This one is about UPF0250 protein ENI98_02505 from Gammaproteobacteria bacterium.

Target sequence: MSTENTLFEFPCEFPLKVMGRHAGEFENHVRQIVARHVDEAEILESKSRPSNNGNFLSVTVIIQAQSKQQLDRIYLDLNASNAVLMTL

Starting nanobody, numbered sequentially along the chain: QVQLQESGGGLVQAGGSLRLSCAASGRTSSDFVMGWFRQAPGKEREFVTAILSDGDVLNYADSVKGRFTISRDNAKNTAYLQMNSLKPEDTAVYYCAGKDLNYSRRPGGFDYWGQGTQVTVSS

Computed backbone of the complex, before any changes:
Amino acid sequence: MSTENTLFEFPCEFPLKVMGRHAGEFENHVRQIVARHVDEAEILESKSRPSNNGNFLSVTVIIQAQSKQQLDRIYLDLNASNAVLMTL
Amino acid sequence: QVQLQESGGGLVQAGGSLRLSCAASGRTSSDFVMGWFRQAPGKEREFVTAILSDGDVLNYADSVKGRFTISRDNAKNTAYLQMNSLKPEDTAVYYCAGKDLNYSRRPGGFDYWGQGTQVTVSS
């Protein structure tokens, strides 16, 4: 999955959605990965929601995305993490 | 090894409804994600929705929110896509997809794919 079918004009607000196992550090882990590529002022919101049975955690980090290349770099780092089970 | 088989595609008039089914056969773990993608002619395949085995819906594409609903029946190992208020732009081949979270695979994609079912929405 990539951003190639983009209807996006940059800069834009972009929700990075990521799922992992429900562990206390997962949300912070995701935020740390995103922060490698996104300035603090451009991380607009970070939230998480446990799955119905609580075994998984979905994290949404909303950023002001500047380019497709920035998004691609973020997804590469997310995909390299053993804690990240899915990017959505 | 898991096999996915879609059914329920067809021709429908704009404003109509269809329900797609995806039966999974073979060995799945308790943490098997099922989802739907679609591909219109000349366009790239796009994510539509996905559902966890506990019934939690992971996401809907913005273009289908409020019109499409994913569900699953774990006893039948089957996922469903209820498509309401269909528009001509929903015309595509719809693919069922699956991912088993217990095999420690890296993210970025689904591992199993069906052959696809055609949905055609006439104006």

Every structure and outcome below is computed, not measured: each variant is judged on a modelled complex and how good its interface looks, so whether any of these really binds is unknown.

Round one makes a double substitution in the binder's CDR3, Y103S with R106N. Binding to the target under this pair is predicted to be improved, so both changes carry forward into the current lead. Neither position holds a steady contact with the target before or after. The shifts are elsewhere: the binder's L58 now also packs against the target's M86, and P107 gains a backbone-to-backbone hydrogen bond with T87, while L101 gives up its backbone hydrogen bond to R21 and its packing on L85. The contacts don't say which substitution helps, or why.

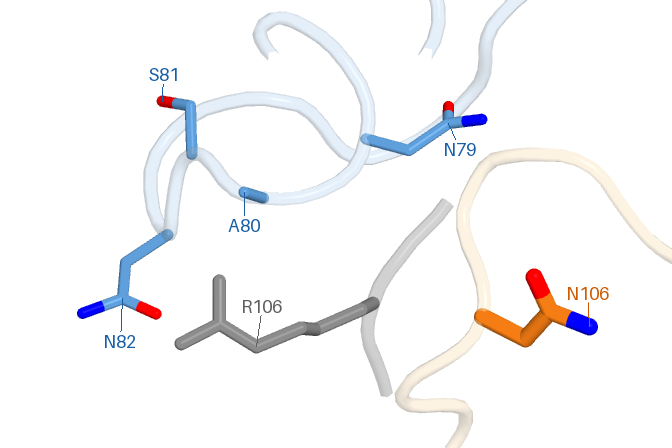
Close-up of R106N, with the old side chain in gray, the new one in orange and the target's N79, A80, S81 and N82 in blue. These views use one predicted model apiece and draw its polar contacts as dashes; the discussion ignores those that don't recur across predictions.

Round two stays in CDR3 with L101Q and G108P. The L101Q/G108P variant — drop; it is predicted to bind the target far worse. In the lead, L101 packs on the target's M19, F56 and M86, while G108 only grazes M1, N79 and T87. With both changes, the model can't settle on a trustworthy placement, so there are no new contacts to read. A plausible reason is that glutamine puts a polar group where leucine had greasy neighbors, though G108P could share the blame.

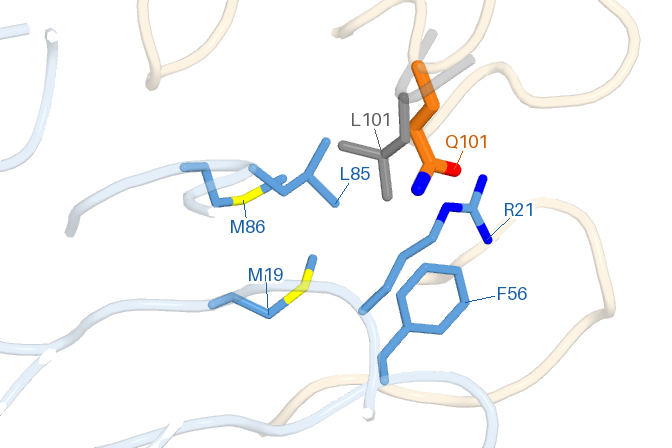
Close-up of L101Q near the target's M19, R21, F56, L85 and M86.

Round three tries N102E and P107Q, also in CDR3. The affinity conferred by the pair is predicted to trail that of the current lead. N102 starts with a hydrogen bond to the target's R21, and E102 keeps only a glancing touch. P107 packs on N79, V84 and M86 and shares a backbone hydrogen bond with T87; Q107 is left brushing N79. My inference is that a polar glutamine suits the V84 and M86 surface less well than proline does.

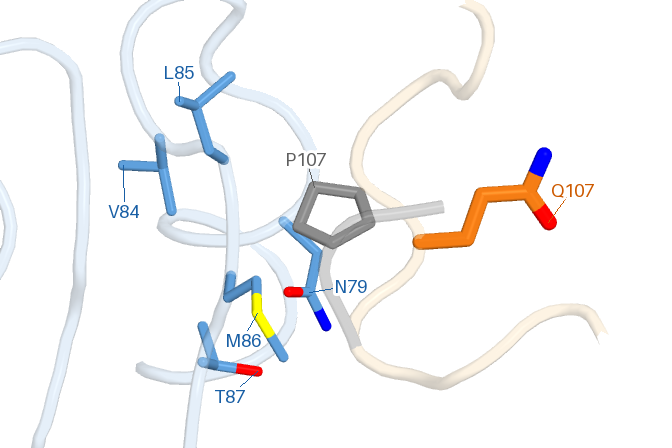
Close-up of P107Q near the target's N79, V84, L85, M86 and T87.

Round four pairs G55F in CDR2 with F110G in CDR3. According to the prediction, this variant binds the target worse than the current lead. Position 55 makes only light contact with the target's N52, with glycine or phenylalanine alike. F110 packs on M86, and G110 has no steady contact, presumably because glycine has no side chain to pack with. Elsewhere, the binder's D31 loses its salt bridge with R21, L52 its packing on M19, and D54 its hydrogen bond to S51. The two changes can't be separated here.

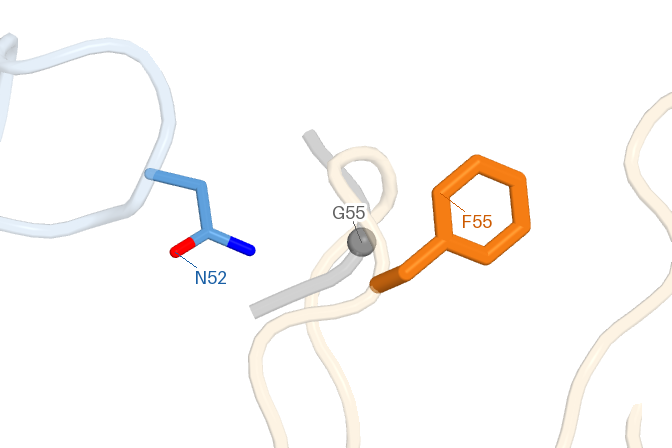
Close-up of G55F beside the target's N52.

Round five combines D31F in CDR1 with L58M in CDR2. D31F plus L58M / the target: unfavorable, and by a large predicted margin. M58 keeps the packing L58 had on the target's M19, M86 and L88. D31, however, had a salt bridge with R21 and packed on F56, and F31 holds nothing steady. Its neighbor F32 picks up F56 and L85, but L101 loses M19, F56 and M86. An uncharged ring can't replace the acid's attraction to R21, which probably contributes.

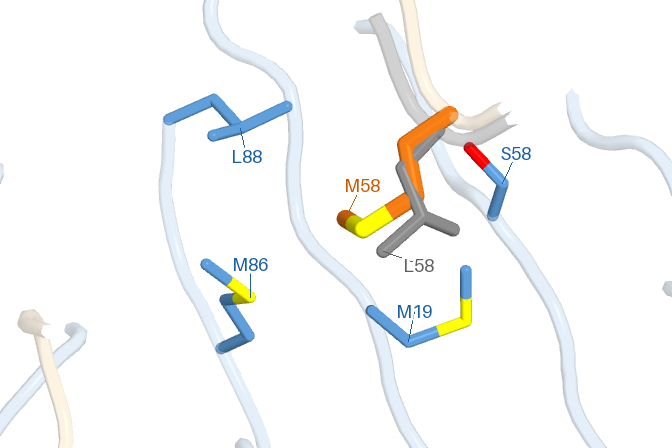
Close-up of L58M near the target's M19, S58, M86 and L88.

Round six changes two CDR2 positions, D56T and N59Q. Binding to the target under this pair is predicted to be improved, and both substitutions join the current lead. D56 had a salt bridge with the target's R49 and packed on S51 and N52. T56 gives up the salt bridge but still packs on S51 and hydrogen-bonds to N52, both side chain and backbone. Q59 keeps the packing on K17 without N59's hydrogen bond. The binder's framework R45 also gains a backbone hydrogen bond to N5. Perhaps a small, neutral, polar side chain suits the S51/N52 patch, but nothing isolates D56T from N59Q.

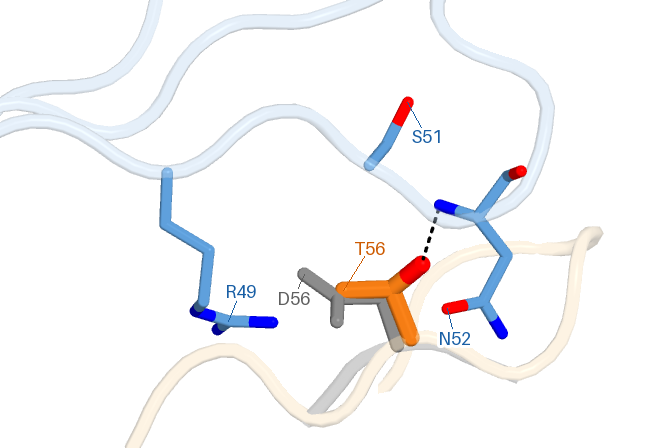
Close-up of D56T near the target's R49, S51 and N52.

Round seven sets V57E in CDR2 alongside P107Y in CDR3. The V57E/P107Y variant — drop; the prediction has it binding the target far worse. V57's backbone hydrogen bond to the target's R49 disappears, and E57 finds no steady contact of its own. Y107 packs only on N79, without proline's contacts to V84 and M86 or the backbone bond with T87. L52 also loses F56. Tyrosine is much bulkier than proline, which may be why it doesn't settle into the same spot.

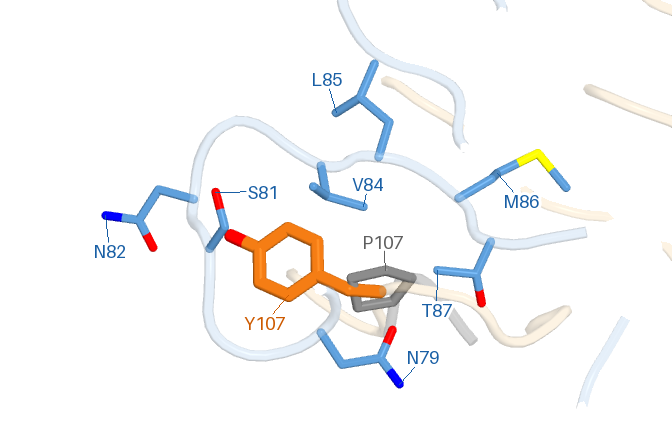
Close-up of P107Y near the target's N79, S81, N82, V84, L85, M86 and T87.

Round eight takes D31R in CDR1 together with D54E in CDR2. The affinity conferred by this pair is predicted to trail that of the current lead by a wide margin. D31 had its salt bridge with the target's R21, and D54 had a dense set of contacts with S51, N52 and N53. The new complex has no pose worth trusting, so neither replacement can be read directly. Facing R21 with another arginine likely swaps attraction for repulsion, but D54E is in the mix too.

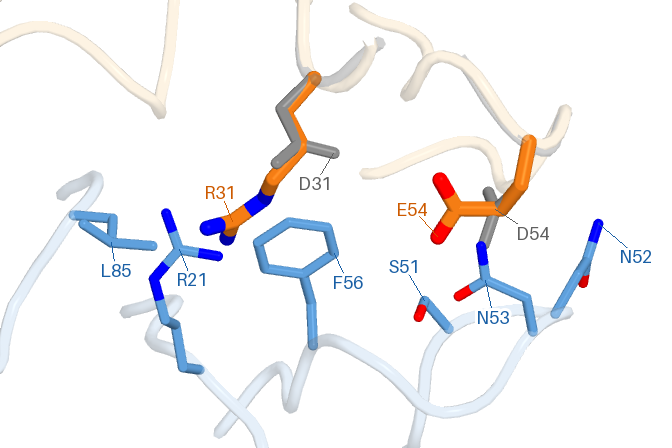
Close-up of D31R and D54E, with the variant laid onto the earlier design's pose, near the target's R21, S51, N52, N53, F56 and L85.

Round nine goes to D54S in CDR2 and P107E in CDR3. According to the prediction, this variant binds the target far worse than the current lead. D54's side chain hydrogen-bonds to the target's S51 and to the backbone of N52 and N53, and P107 covers N79, V84 and M86. Again the model offers no dependable pose. Serine is shorter and uncharged, so it may not be able to stand in for the aspartate, but P107E could matter just as much.

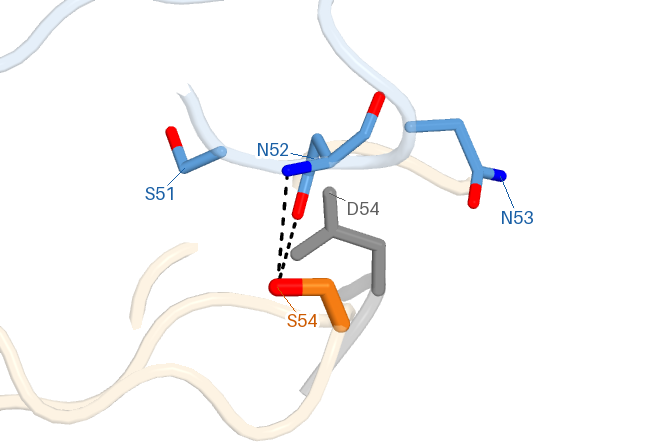
Close-up of D54S near the target's S51, N52 and N53.

Round ten brings P107Y back, this time with G55E in CDR2. G55E plus P107Y / the target: unfavorable, as predicted. E55 does no more than G55 did, a light touch on the target's N52. Y107 only grazes N79, losing V84, M86 and the backbone bond with T87, and R45 loses its backbone bond to N5. The predicted drop is smaller than when P107Y came with V57E, which hints that V57E is the costlier partner. Tyrosine's bulk remains the likeliest problem at 107.

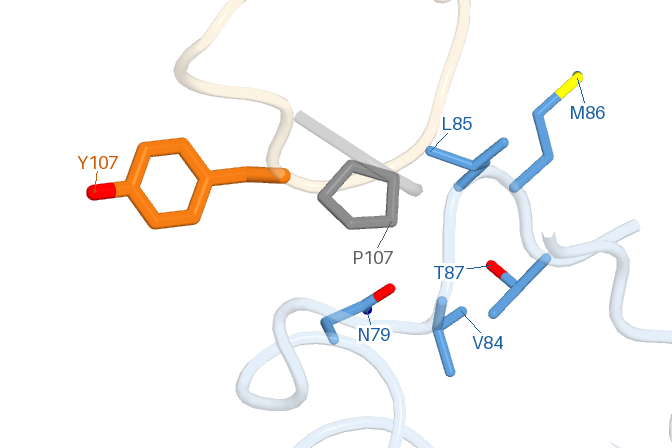
Close-up of P107Y, here alongside G55E, near the target's N79, V84, L85, M86 and T87.

Round eleven tests D54A in CDR2 with F110L in CDR3. Binding to the target under this pair is predicted to be badly impaired. D54 had been bonding to the target's S51, N52 and N53, while F110 packed on M86. No reliable pose comes out, so what A54 and L110 do is unknown. Alanine can't make side-chain hydrogen bonds, which probably hurts, though the change at 110 may add to it.

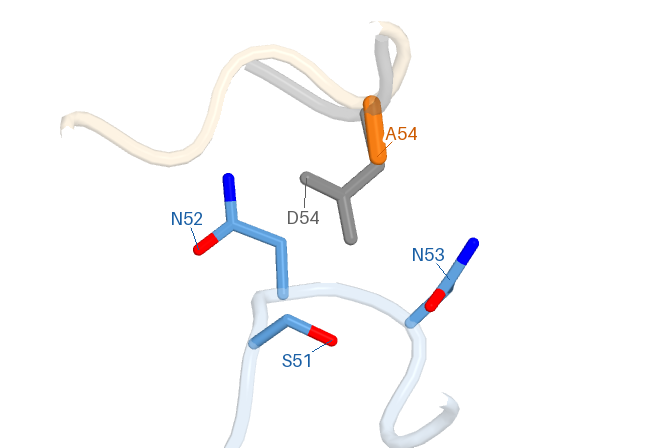
Close-up of D54A, with the variant laid onto the earlier design's pose, near the target's S51, N52 and N53.

Round twelve makes D54R in CDR2 and P107K in CDR3. The D54R/P107K variant — drop; it is expected to bind the target far worse. K107 actually looks busy: it packs on the target's N79, V84 and L85, hydrogen-bonds to the backbone of S81 and V84, and keeps the backbone bond with T87. R54, by contrast, only brushes N53, and the rest of D54's network is gone. L101 loses M86 and R45 loses N5. That points toward 54 as the weak spot, perhaps because arginine is so much larger and carries the opposite charge, but the pair is never split.

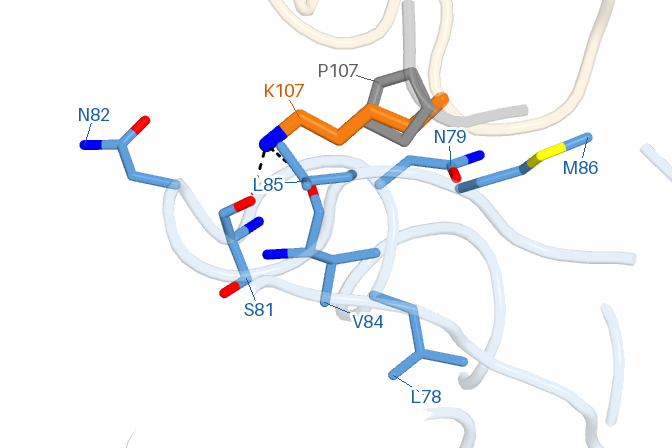
Close-up of P107K near the target's L78, N79, S81, N82, V84, L85 and M86.

Round thirteen has D54E and Q59R, both in CDR2. The affinity conferred by the pair is predicted to trail that of the current lead. E54 retains much of what D54 does, with side-chain hydrogen bonds to the target's S51 and the backbone of N52 and N53, but D54's own backbone bond to N52 is missing. R59 packs on K17 and L88, while E44 and R45 let go of N5. Placing arginine beside K17 puts like charges together, a possible cost.

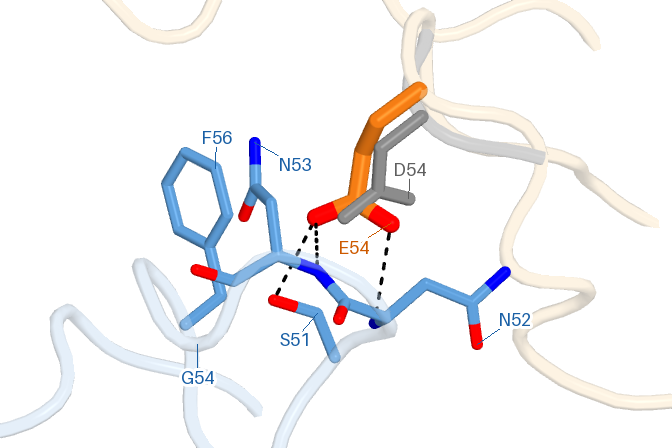
Close-up of D54E near the target's S51, N52, N53, G54 and F56.

Round fourteen changes L52D and V57S in CDR2. According to the prediction, this variant binds the target worse than the current lead. D52 gains a salt bridge with the target's R49, and D54 forms one there too. In exchange, L52's packing on M19 and F56 goes, as do V57's backbone bond to R49, D31's salt bridge with R21, and D54's bonds to S51 and, through its backbone, N52. The new charge pairing apparently doesn't repay the lost greasy packing and the rest.

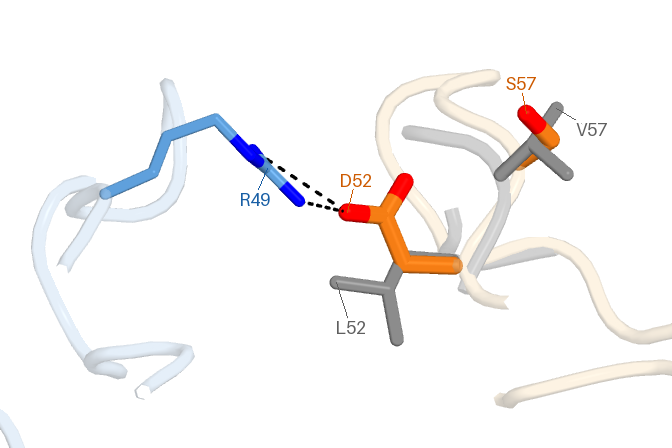
Close-up of L52D and V57S, with the old binder laid onto the new pose, near the target's R49.

Round fifteen moves to V57Y and L58N, neighbors in CDR2. V57Y plus L58N / the target: unfavorable, with a large predicted loss. V57 had its backbone bond to the target's R49, and L58 packed on M86. The variant gives no pose to rely on. Asparagine is polar and a poor match for M86, which may explain part of it; V57Y's share is unclear.

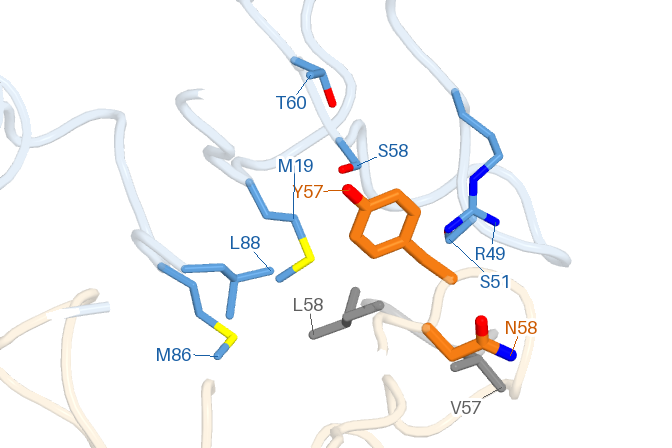
Close-up of V57Y and L58N, with the variant laid onto the earlier design's pose, near the target's M19, R49, S51, S58, T60, M86 and L88.

Round sixteen tries V33F in CDR1 and V57W in CDR2. Binding to the target under this pair is predicted to be strongly impaired. F33 still packs on the target's M86, and W57 gathers plenty: M19, S58, M86 and L88. But the whole pose shifts, and D31's salt bridge with R21 goes, along with the E44 and R45 contacts to N5. Tryptophan's size may be what forces the binder to move, though V33F also adds bulk.

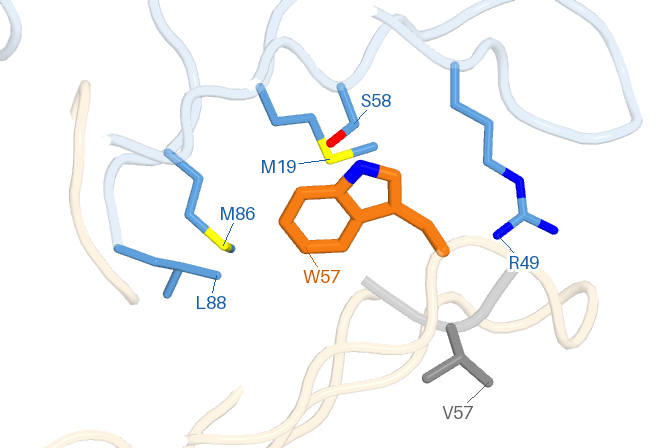
Close-up of V57W near the target's M19, R49, S58, M86 and L88.

Round seventeen swaps K99F and N102Q in CDR3. The K99F/N102Q variant — drop; predicted to bind the target far worse. F99 still packs on the target's M86, as K99 did. Q102 only skims R21, losing N102's hydrogen bond, just as E102 did. Both replacements are longer than asparagine, so length may be the trouble. D31 also loses R21, L52 loses F56 and L101 loses M86.

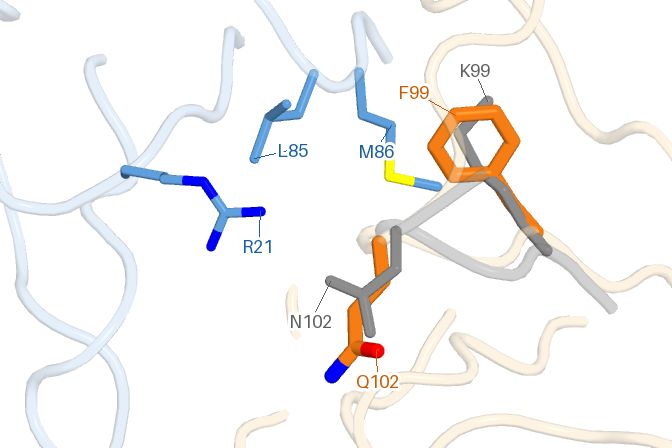
Close-up of K99F and N102Q near the target's R21, L85 and M86.

Round eighteen pairs L52I with D54A in CDR2. The affinity conferred by this combination is predicted to trail that of the current lead by a lot. I52 keeps the target's F56 but loses M19. A54 keeps the backbone bond to N52 and some packing on N53, but the side-chain hydrogen bonds are gone, as expected when an acid becomes a methyl group. D31's salt bridge with R21 and R45's bond to N5 go as well.

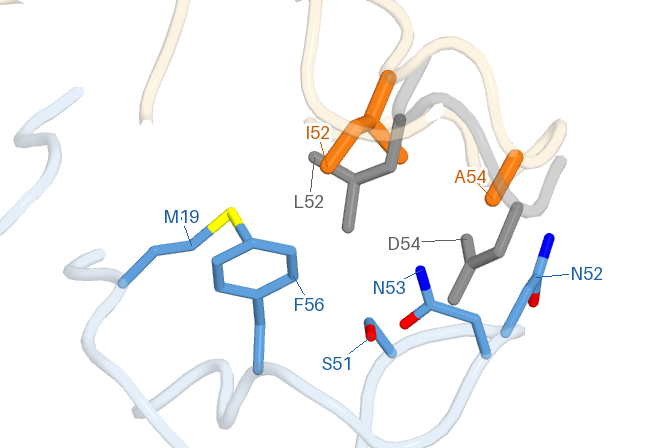
Close-up of L52I and D54A near the target's M19, S51, N52, N53 and F56.

Round nineteen makes G55V in CDR2 and L101P in CDR3. According to the prediction, this variant binds the target worse than the current lead. V55 touches the target's N52 as lightly as G55 did. L101 packed on M19, F56, L85 and M86, and P101 keeps only L85; P107 also loses V84. Proline is smaller than leucine, so it probably fills less of that patch.

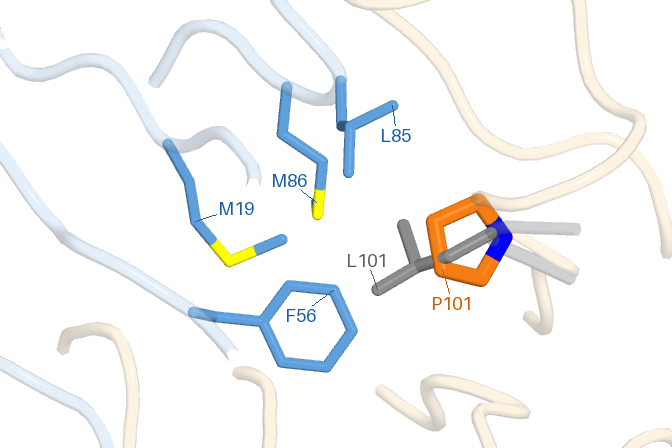
Close-up of L101P near the target's M19, F56, L85 and M86.

The overall best is therefore the starting nanobody plus Y103S, R106N, D56T and N59Q, predicted to bind far better than the start.

Final sequence: QVQLQESGGGLVQAGGSLRLSCAASGRTSSDFVMGWFRQAPGKEREFVTAILSDGTVLQYADSVKGRFTISRDNAKNTAYLQMNSLKPEDTAVYYCAGKDLNSSRNPGGFDYWGQGTQVTVSS

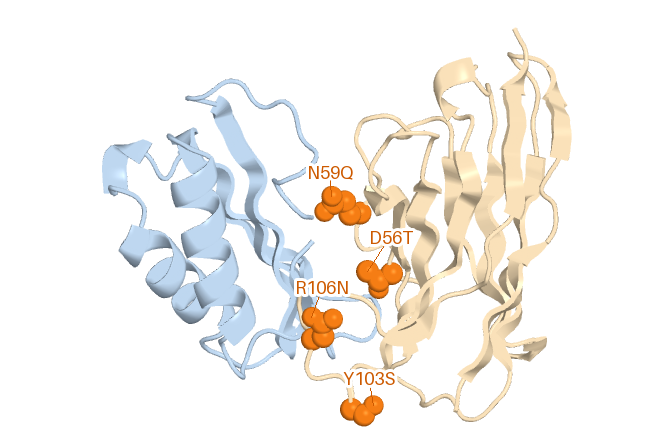
The whole final complex, with the target in pale blue, the binder in pale orange and the side chains that differ from the start as orange spheres.

So what does this target want? The predictions favor a short acid at 54, reaching the target's S51, N52 and N53: glutamate, serine, alanine and arginine all come out behind, though always with a partner substitution. They also favor an acid at 31 opposite R21, and asparagine at 102 for the same arginine. For the greasy surface around M19, F56, L85 and M86, keep leucine at 52, 58 and 101 and phenylalanine at 110. Proline at 107 is worth leaving alone, as is valine at 57, even though V57's recorded contact comes from its backbone. At 56 and 59, threonine and glutamine look good as a pair, with separate credit unknown. Avoid a positive charge at 31, polar swaps in the leucine positions, and bulk at 57. Don't expect much from filling in G55 either, since no side chain tried there gains real contact. And don't trust a new contact by itself: the salt bridge from D52 and the wide reach of W57 both arrive in variants predicted to bind worse.